# Reading the interface of a NapD minibinder, change by change

The target was the chaperone NapD from Telmatospirillum: MSPKGPTSVRIGKFVEEEHRRWRDEGANLCGVLVLADPDRAQGVGAALAAMPGIEVHRIEDDGRLIVTIEDTDEEWAGQILTRLPTVEGVLATSLVYHHCE

The starting design was an 83-residue minibinder: SLFLFFPGGPVDESDIEKLIKLMGFEIIDKEVEEDGNDYIFTFDAINEDGNIIVFRVYAELDDDSDELILRQIIMTNKDKLLN

Predicted starting complex, target first:
Amino acid sequence: MSPKGPTSVRIGKFVEEEHRRWRDEGANLCGVLVLADPDRAQGVGAALAAMPGIEVHRIEDDGRLIVTIEDTDEEWAGQILTRLPTVEGVLATSLVYHHCE
Amino acid sequence: SLFLFFPGGPVDESDIEKLIKLMGFEIIDKEVEEDGNDYIFTFDAINEDGNIIVFRVYAELDDDSDELILRQIIMTNKDKLLN
């Protein structure tokens, strides 16, 4: 496939446009898969939810957390995303780009 | 949909560097690994707080287009890899 949608766009150009949207519109939202120690997943969820721009949608028993990140006035969602690996109990963070709107 | 795992688009090393720099990082090391059609770009990058994040970028060579297609970016704090 070529997907019939936006996946034909080179990633560098997509990222530039997303960064511009933050500045002009503040409307970016991205989905993120966070892998945490299963024993600490609830605590990780609470820590993430306290961060501006982040909502925790799901916490799985195996330590997977499904979250979204929105632009804030101070930060582009891409910048917020980079702080997730530093949260205690987070093992890895997988970037998922989202459809804007 | 609330989630998109990928936009799933063509990517090269400079595209990834642009993303990392826009996120506010300085790249301090880079490496590429290749296994068949699978490519893994690894960047060590440091932010202003002194955190070093390892970006592992998975891409797959698309036989039809001869371009690398971005599949996933995984970010890990380097301290956790050293332990």

The site spanned a target helix (I11 to H19) with its preceding loop, a second helix (G78 to T86), and a strand (L91 to Y97) that paired with the binder's fourth strand. All structures and outcomes here were computed, not measured. Each variant was compared with the parent, meaning the best design up to that point, and every change was in the binder.

## 1. L4F + L70A + I74V + M75L

L4, in the binder's N-terminal loop, had no regular contact. On the fourth strand, L70 touched target I11, I74 skimmed target A92 to S94, and M75 lay against target L81, T93 and L95.

Predicted affinity was higher, and this became the parent. F4 reached target G31, while A70 and V74 kept their predecessors' contacts. L75 retained the backbone hydrogen bond to target T93 and settled against target L81 and T82. Leucine's less flexible side chain may suit this largely nonpolar spot, but no change could be credited alone.

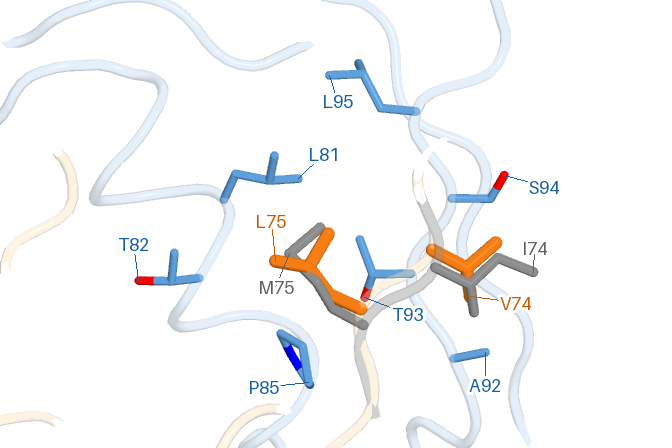
M75L and I74V near target L81, T82 and A92 to L95, with old side chains gray, new ones orange and target residues blue. In every panel, a dashed line is a polar contact in that particular model; a bond that most other predictions lack is treated as absent in the text.

## 2. M23K + F25I

M23, on the binder's first helix, touched target W76, G78 and T82. F25, in the next loop, also rested on T82.

The variant had lower predicted affinity. K23 kept only target W76, and I25 hardly reached the surface. The binder shifted, gaining polar contacts with the target's second helix but losing N-terminal loop contacts. These probably failed to replace the lost nonpolar packing.

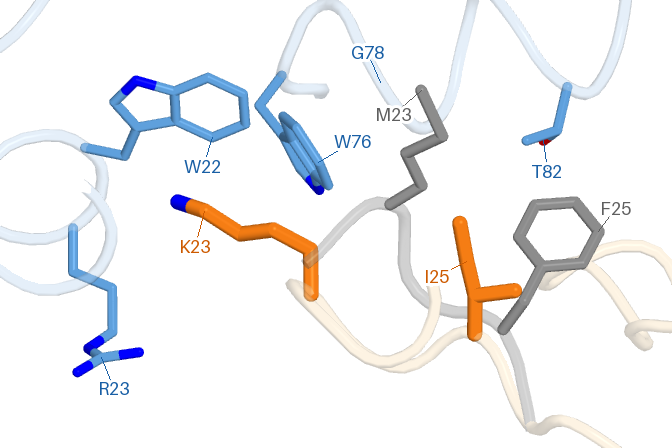
M23K and F25I near target W76, G78 and T82, with the old binder overlaid on the new pose.

## 3. I73L + D79K

I73, on the fourth strand, formed a backbone hydrogen bond with target L95. D79, farther along, had no lasting contact.

Predicted affinity rose, and both changes were kept. L73 preserved the bond and added side-chain contact with target L95, while binder L75 gained target P85. K79 stayed clear of the target. Leucine's shape may have improved the fit, though the charge reversal could also have contributed.

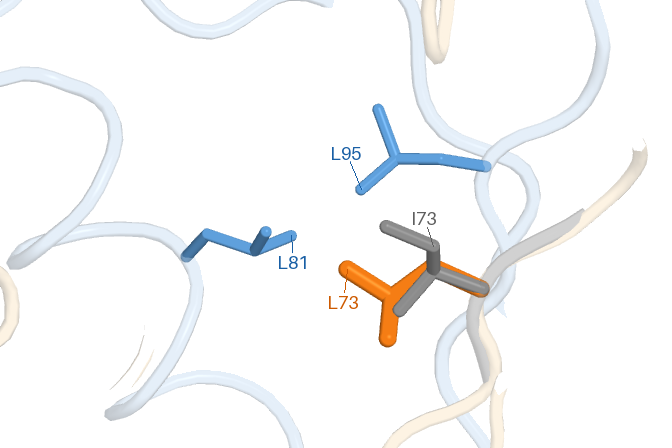
I73L beside target L81 and L95.

## 4. F5A + F6E

In the N-terminal loop, F5 lay along target V96, Y97 and H98, and F6 touched target I11 and L95.

This pair lowered predicted affinity. A5 only brushed target H98, E6 found no partner, and neighboring loop residues lost contacts as the binder moved. Removing both rings likely uncovered hydrophobic surface that a methyl group and a carboxylate could not bury.

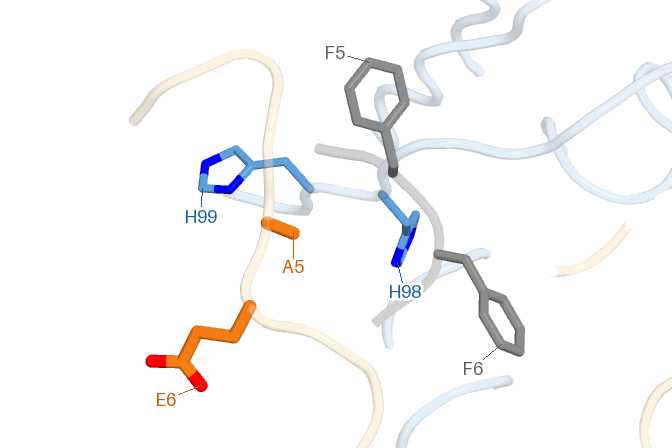
F5A and F6E near target H98 and H99, with the old binder overlaid on the new pose.

## 5. E67F + R71K

Both positions were on the fourth strand. E67 formed a salt bridge with target R10, and R71 a backbone hydrogen bond with target Y97.

Predicted affinity was far lower. Neither replacement held a contact, and the binder shifted, losing N-terminal loop contacts with target R10, F14 and L29. Phenylalanine cannot form a salt bridge, which may explain part of the drop. Lysine can make the same backbone bond as arginine, so that loss was probably indirect.

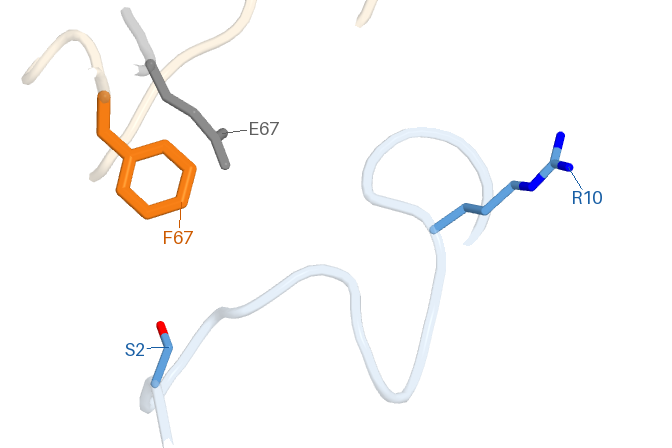
E67F with target S2 and R10.

## 6. P7Y + L75Y

Loop residue P7 touched target I11 and F14. L75 sat among target L81, T82 and P85, with its backbone bonded to target T93.

Predicted affinity fell sharply, and the binder could not be placed reliably. A bulky, hydroxyl-tipped ring plausibly overfilled the space at 75, although P7Y could not be ruled out.

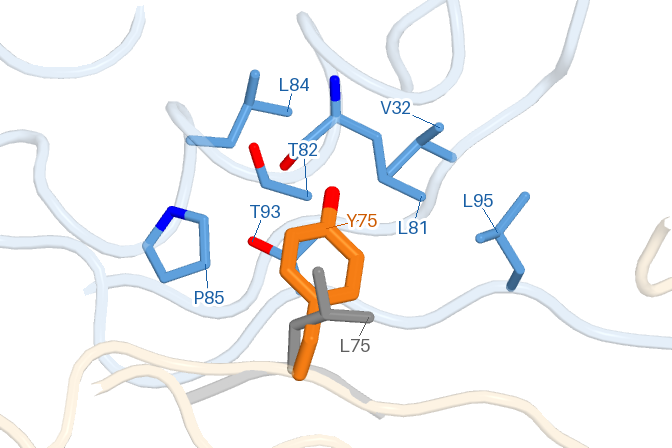
L75Y among target L81, T82, P85 and L95, with the variant overlaid on the parent's pose.

## 7. F6N + L22M + F25E + L75K

F6 touched target I11 and L95, and helix residue L22 met target V15, E16, H19 and W76. F25 and L75 both contacted target T82, with L75 also reaching target L81 and P85.

The result was much lower predicted affinity, with no dependable binding geometry. Three hydrophobic contact residues had become polar or charged. Burying such groups without partners is costly, a likely explanation, though their individual effects were inseparable.

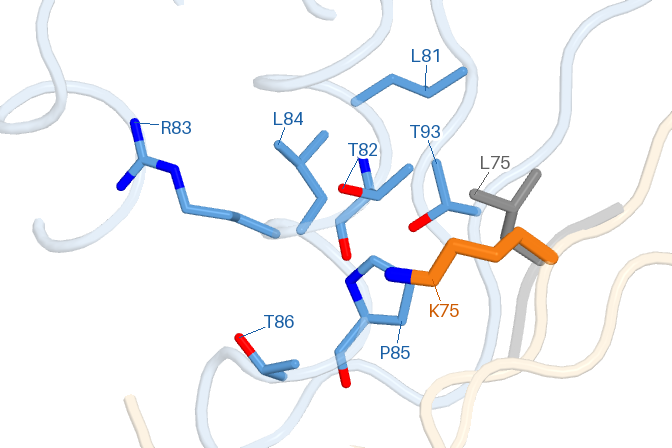
L75K near target L81, T82 and P85, with the variant overlaid on the parent's pose.

## 8. K21E + F25L

K21, on the first helix, made no consistent contact. F25 rested on target T82.

Predicted affinity went up, making this the new parent. L25 still touched target T82, binder F55 ceased to, and E21 remained unengaged. An aromatic ring thus appeared unnecessary at 25. The contacts did not explain the gain, which could have come from either change.

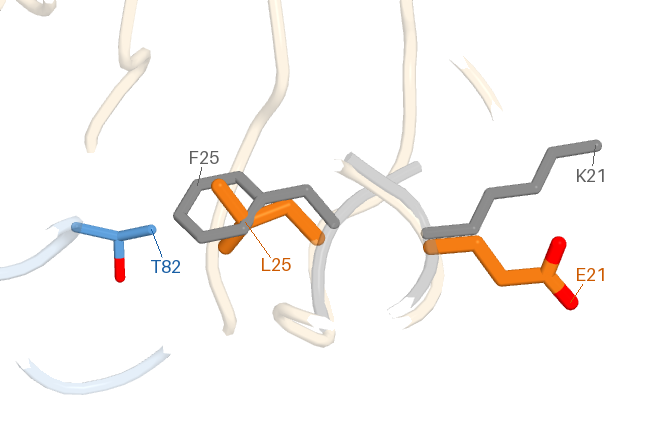
F25L and K21E, shown with target T82.

## 9. L22E + D63K

L22 lay against target V15, E16, H19 and W76. D63, in a loop, had no persistent contact.

Predicted affinity was about the same, so the parent stayed. E22 kept target H19, formed a salt bridge with target R23 and made a backbone hydrogen bond involving target W76. K63 found no partner. The binder shifted and lost some loop contacts, so new polar interactions may have offset lost packing.

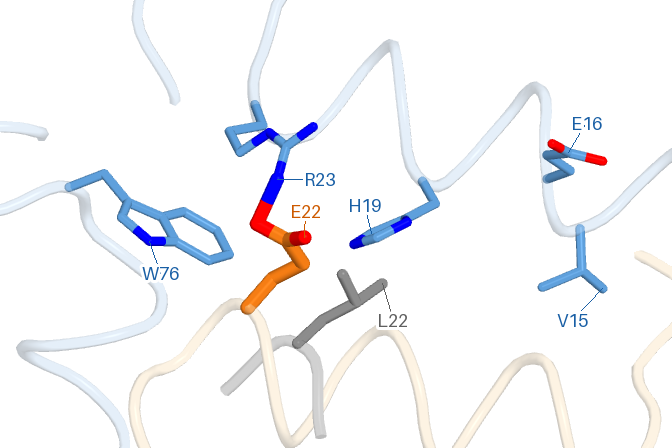
L22E with target V15, H19, R23 and W76.

## 10. F3Y + V11A

Both sat in the N-terminal loop, where F3 had no regular partner and V11 touched target I11.

Here predicted affinity decreased. Y3 grazed target C100. A11 still reached target I11, but binder A70 no longer did, and binder P10 lost target S8. The smaller alanine may have loosened packing around target I11, though F3Y might also have mattered.

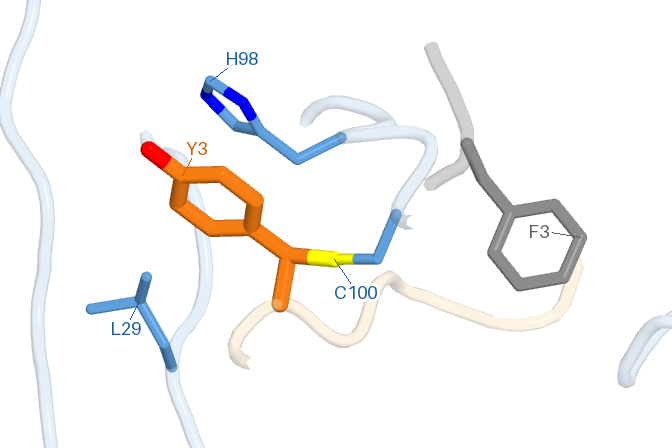
F3Y near target L29, H98 and C100, with the old binder overlaid on the new pose.

## 11. L2F + P7E

L2, near the binder's N-terminus, made no lasting contact, while P7 leaned on target F14.

Predicted affinity was essentially unchanged, and neither change was kept. F2 skimmed target H98 and C100, E7 skimmed target Y97 and H98, and binder F6 lost target L95. The proline's contact with target F14 appeared dispensable.

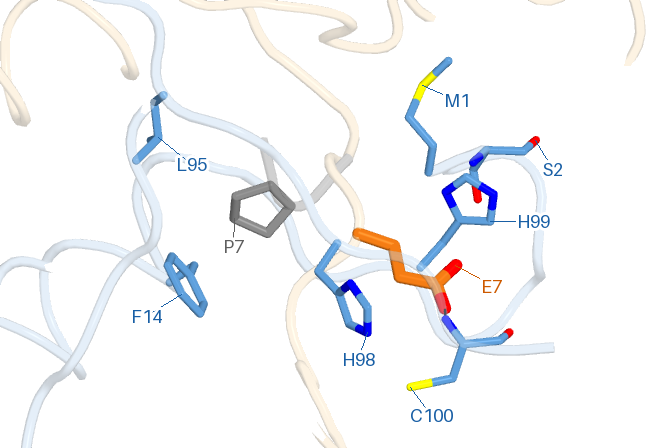
P7E with target F14, L95 and H98 to C100.

## 12. L2I + I53L

L2 had no stable partner. I53, on the third strand, touched target P85.

The swaps gave lower predicted affinity. I2 remained unengaged, while L53 contacted target T82 instead of P85, and binder P10 lost target S8. Isoleucine's β-branched shape suits strands and may have presented a better surface to the proline ring, but I53L was not tested alone.

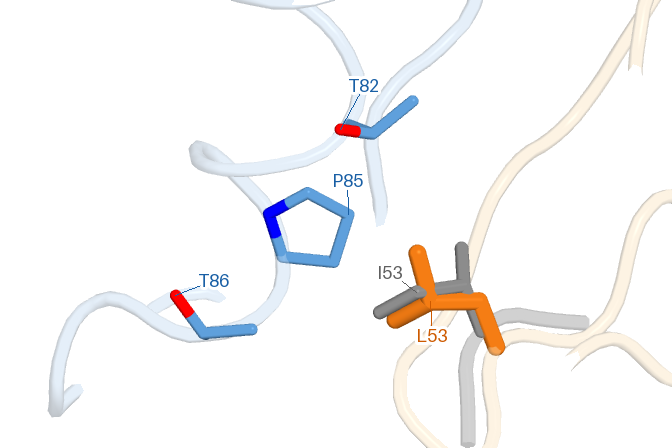
I53L beside target T82, P85 and T86.

## 13. F3I + V74Y

F3 had no regular contact, and V74, on the fourth strand, only skimmed target A92, T93 and S94.

Predicted affinity dropped. I3 brushed target H98 and C100, Y74 lay against target S94, and binder P10 again lost target S8. These contacts offered no clear explanation. As in variant 10, F3 had been replaced, so it may have had an indirect role in arranging the loop.

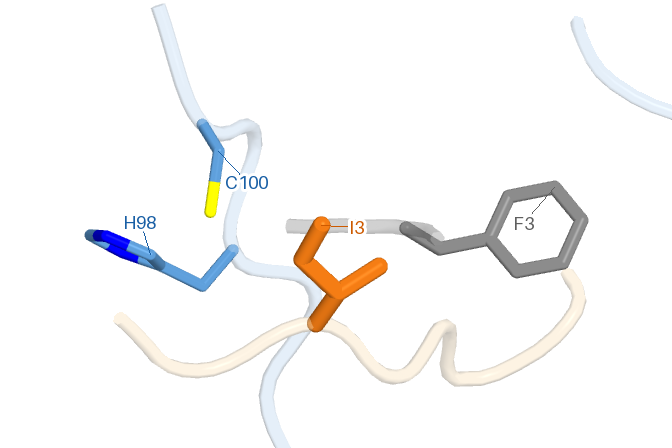
F3I near target H98 and C100, with the old binder overlaid on the new pose.

## 14. P7L + L22E

P7 touched target F14, and L22 met target V15, E16, H19 and W76.

Predicted affinity held roughly level, leaving the parent in place. L7 reached target L95 and V96, while E22 made only a backbone hydrogen bond involving target W76, without the salt bridge of variant 9. As the binder shifted, its F3 gained target H98 and its P10 lost target S8, R10 and I11. Gains and losses seemingly balanced.

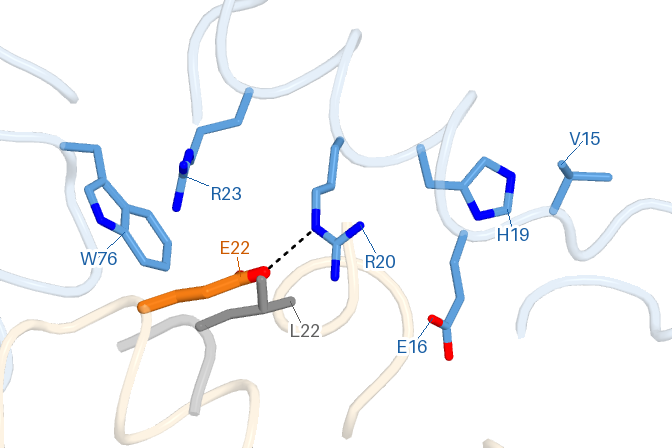
L22E with target V15, H19, R23 and W76.

## 15. P7D + G8Y

P7 rested on target F14, and its loop neighbor G8 just grazed target T7.

There was no appreciable change in predicted affinity, and the parent was retained. Neither D7 nor Y8 held a contact. Position 7 had now accepted glutamate, leucine and aspartate, suggesting that the tyrosine at 75 was the likelier problem in variant 6.

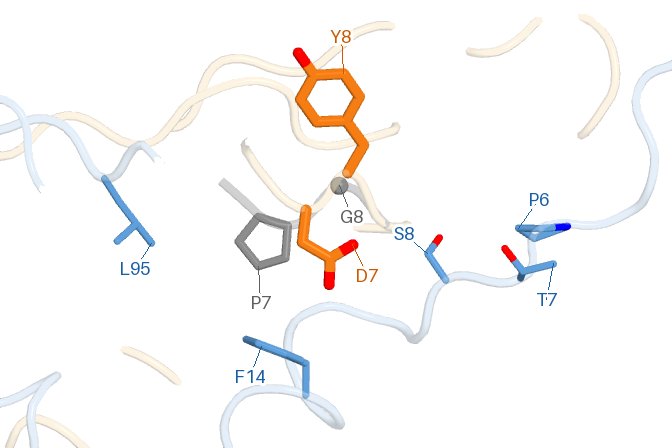
P7D and G8Y near target T7, S8 and F14.

## 16. E67K + L75V

In this parent, E67 only brushed target R10. L75 touched target L81, T82 and P85 and bonded to the target's T93 backbone.

Predicted affinity came out lower. K67 had no partner. V75 kept target L81, P85 and the backbone pairing but lost target T82, and binder I53 lost target P85. Valine may have underfilled the space, and lysine may have been repelled by target R10.

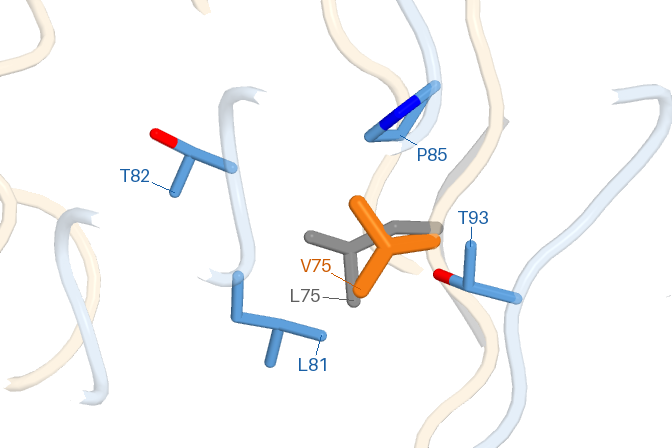
L75V among target L81, T82, P85 and T93.

## 17. P10F + R71Q

Loop residue P10 touched target S8 and R10 and formed a backbone hydrogen bond with target I11. On the fourth strand, R71 now only grazed target K4.

Predicted affinity stayed about the same, so neither change was adopted. F10 kept those contacts and added a backbone bond to target V9, possibly through the amide hydrogen that proline lacks. Q71 had no partner. The binder shifted, its F6 losing target L95 and its A70 losing target I11, perhaps cancelling any benefit.

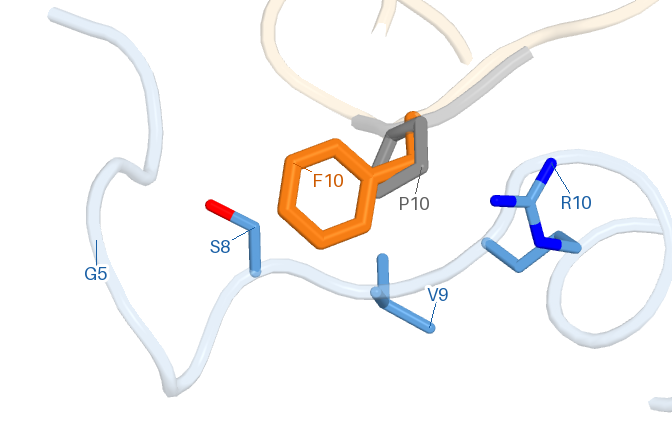
P10F with target S8, V9 and R10.

## What this target wants from a binder

The best design came from variant 8: SLFFFFPGGPVDESDIEKLIELMGLEIIDKEVEEDGNDYIFTFDAINEDGNIIVFRVYAELDDDSDELIARQLVLTNKKKLLN

It carried L4F + K21E + F25L + L70A + I73L + I74V + M75L + D79K. Its interface was modelled confidently, and its predicted affinity was far higher than the starting design's.

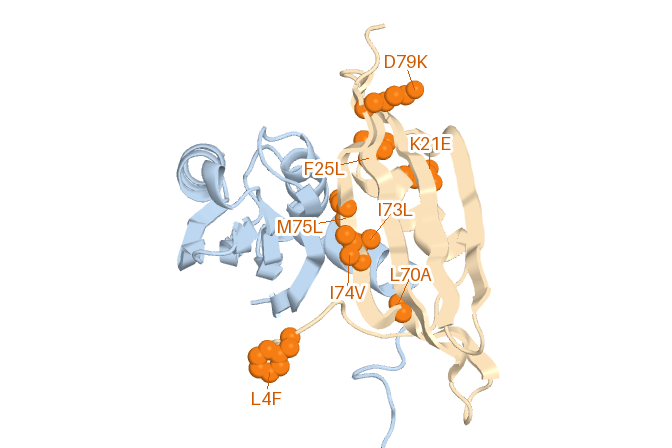
The final complex, with the target pale blue, the binder pale orange and side chains differing from the start as orange spheres.

The predictions favored a binder strand paired with the target's, through backbone bonds from L73 to target L95 and from L75 to target T93. Leucine suited both positions. Every variant with tyrosine, lysine or valine at 75 had lower predicted affinity, though each carried other changes.

Around that strand, the predictions favored nonpolar side chains: M23 and L25 at target T82, I53 at target P85, F6 and V11 at target I11, and F5 beside F6. Binder D12 and D15 formed salt bridges with target R10, and K18 with target E16, but none was varied. Keeping E67 and F3 also looked prudent.

Positions 7, 8, 10 and 22 tolerated substitution, with no predicted gain. The changes to avoid were those that shrank the hydrophobic contact residues at 5, 11 or 75, overfilled 75, or put charge at 6, 23, 25 or 75.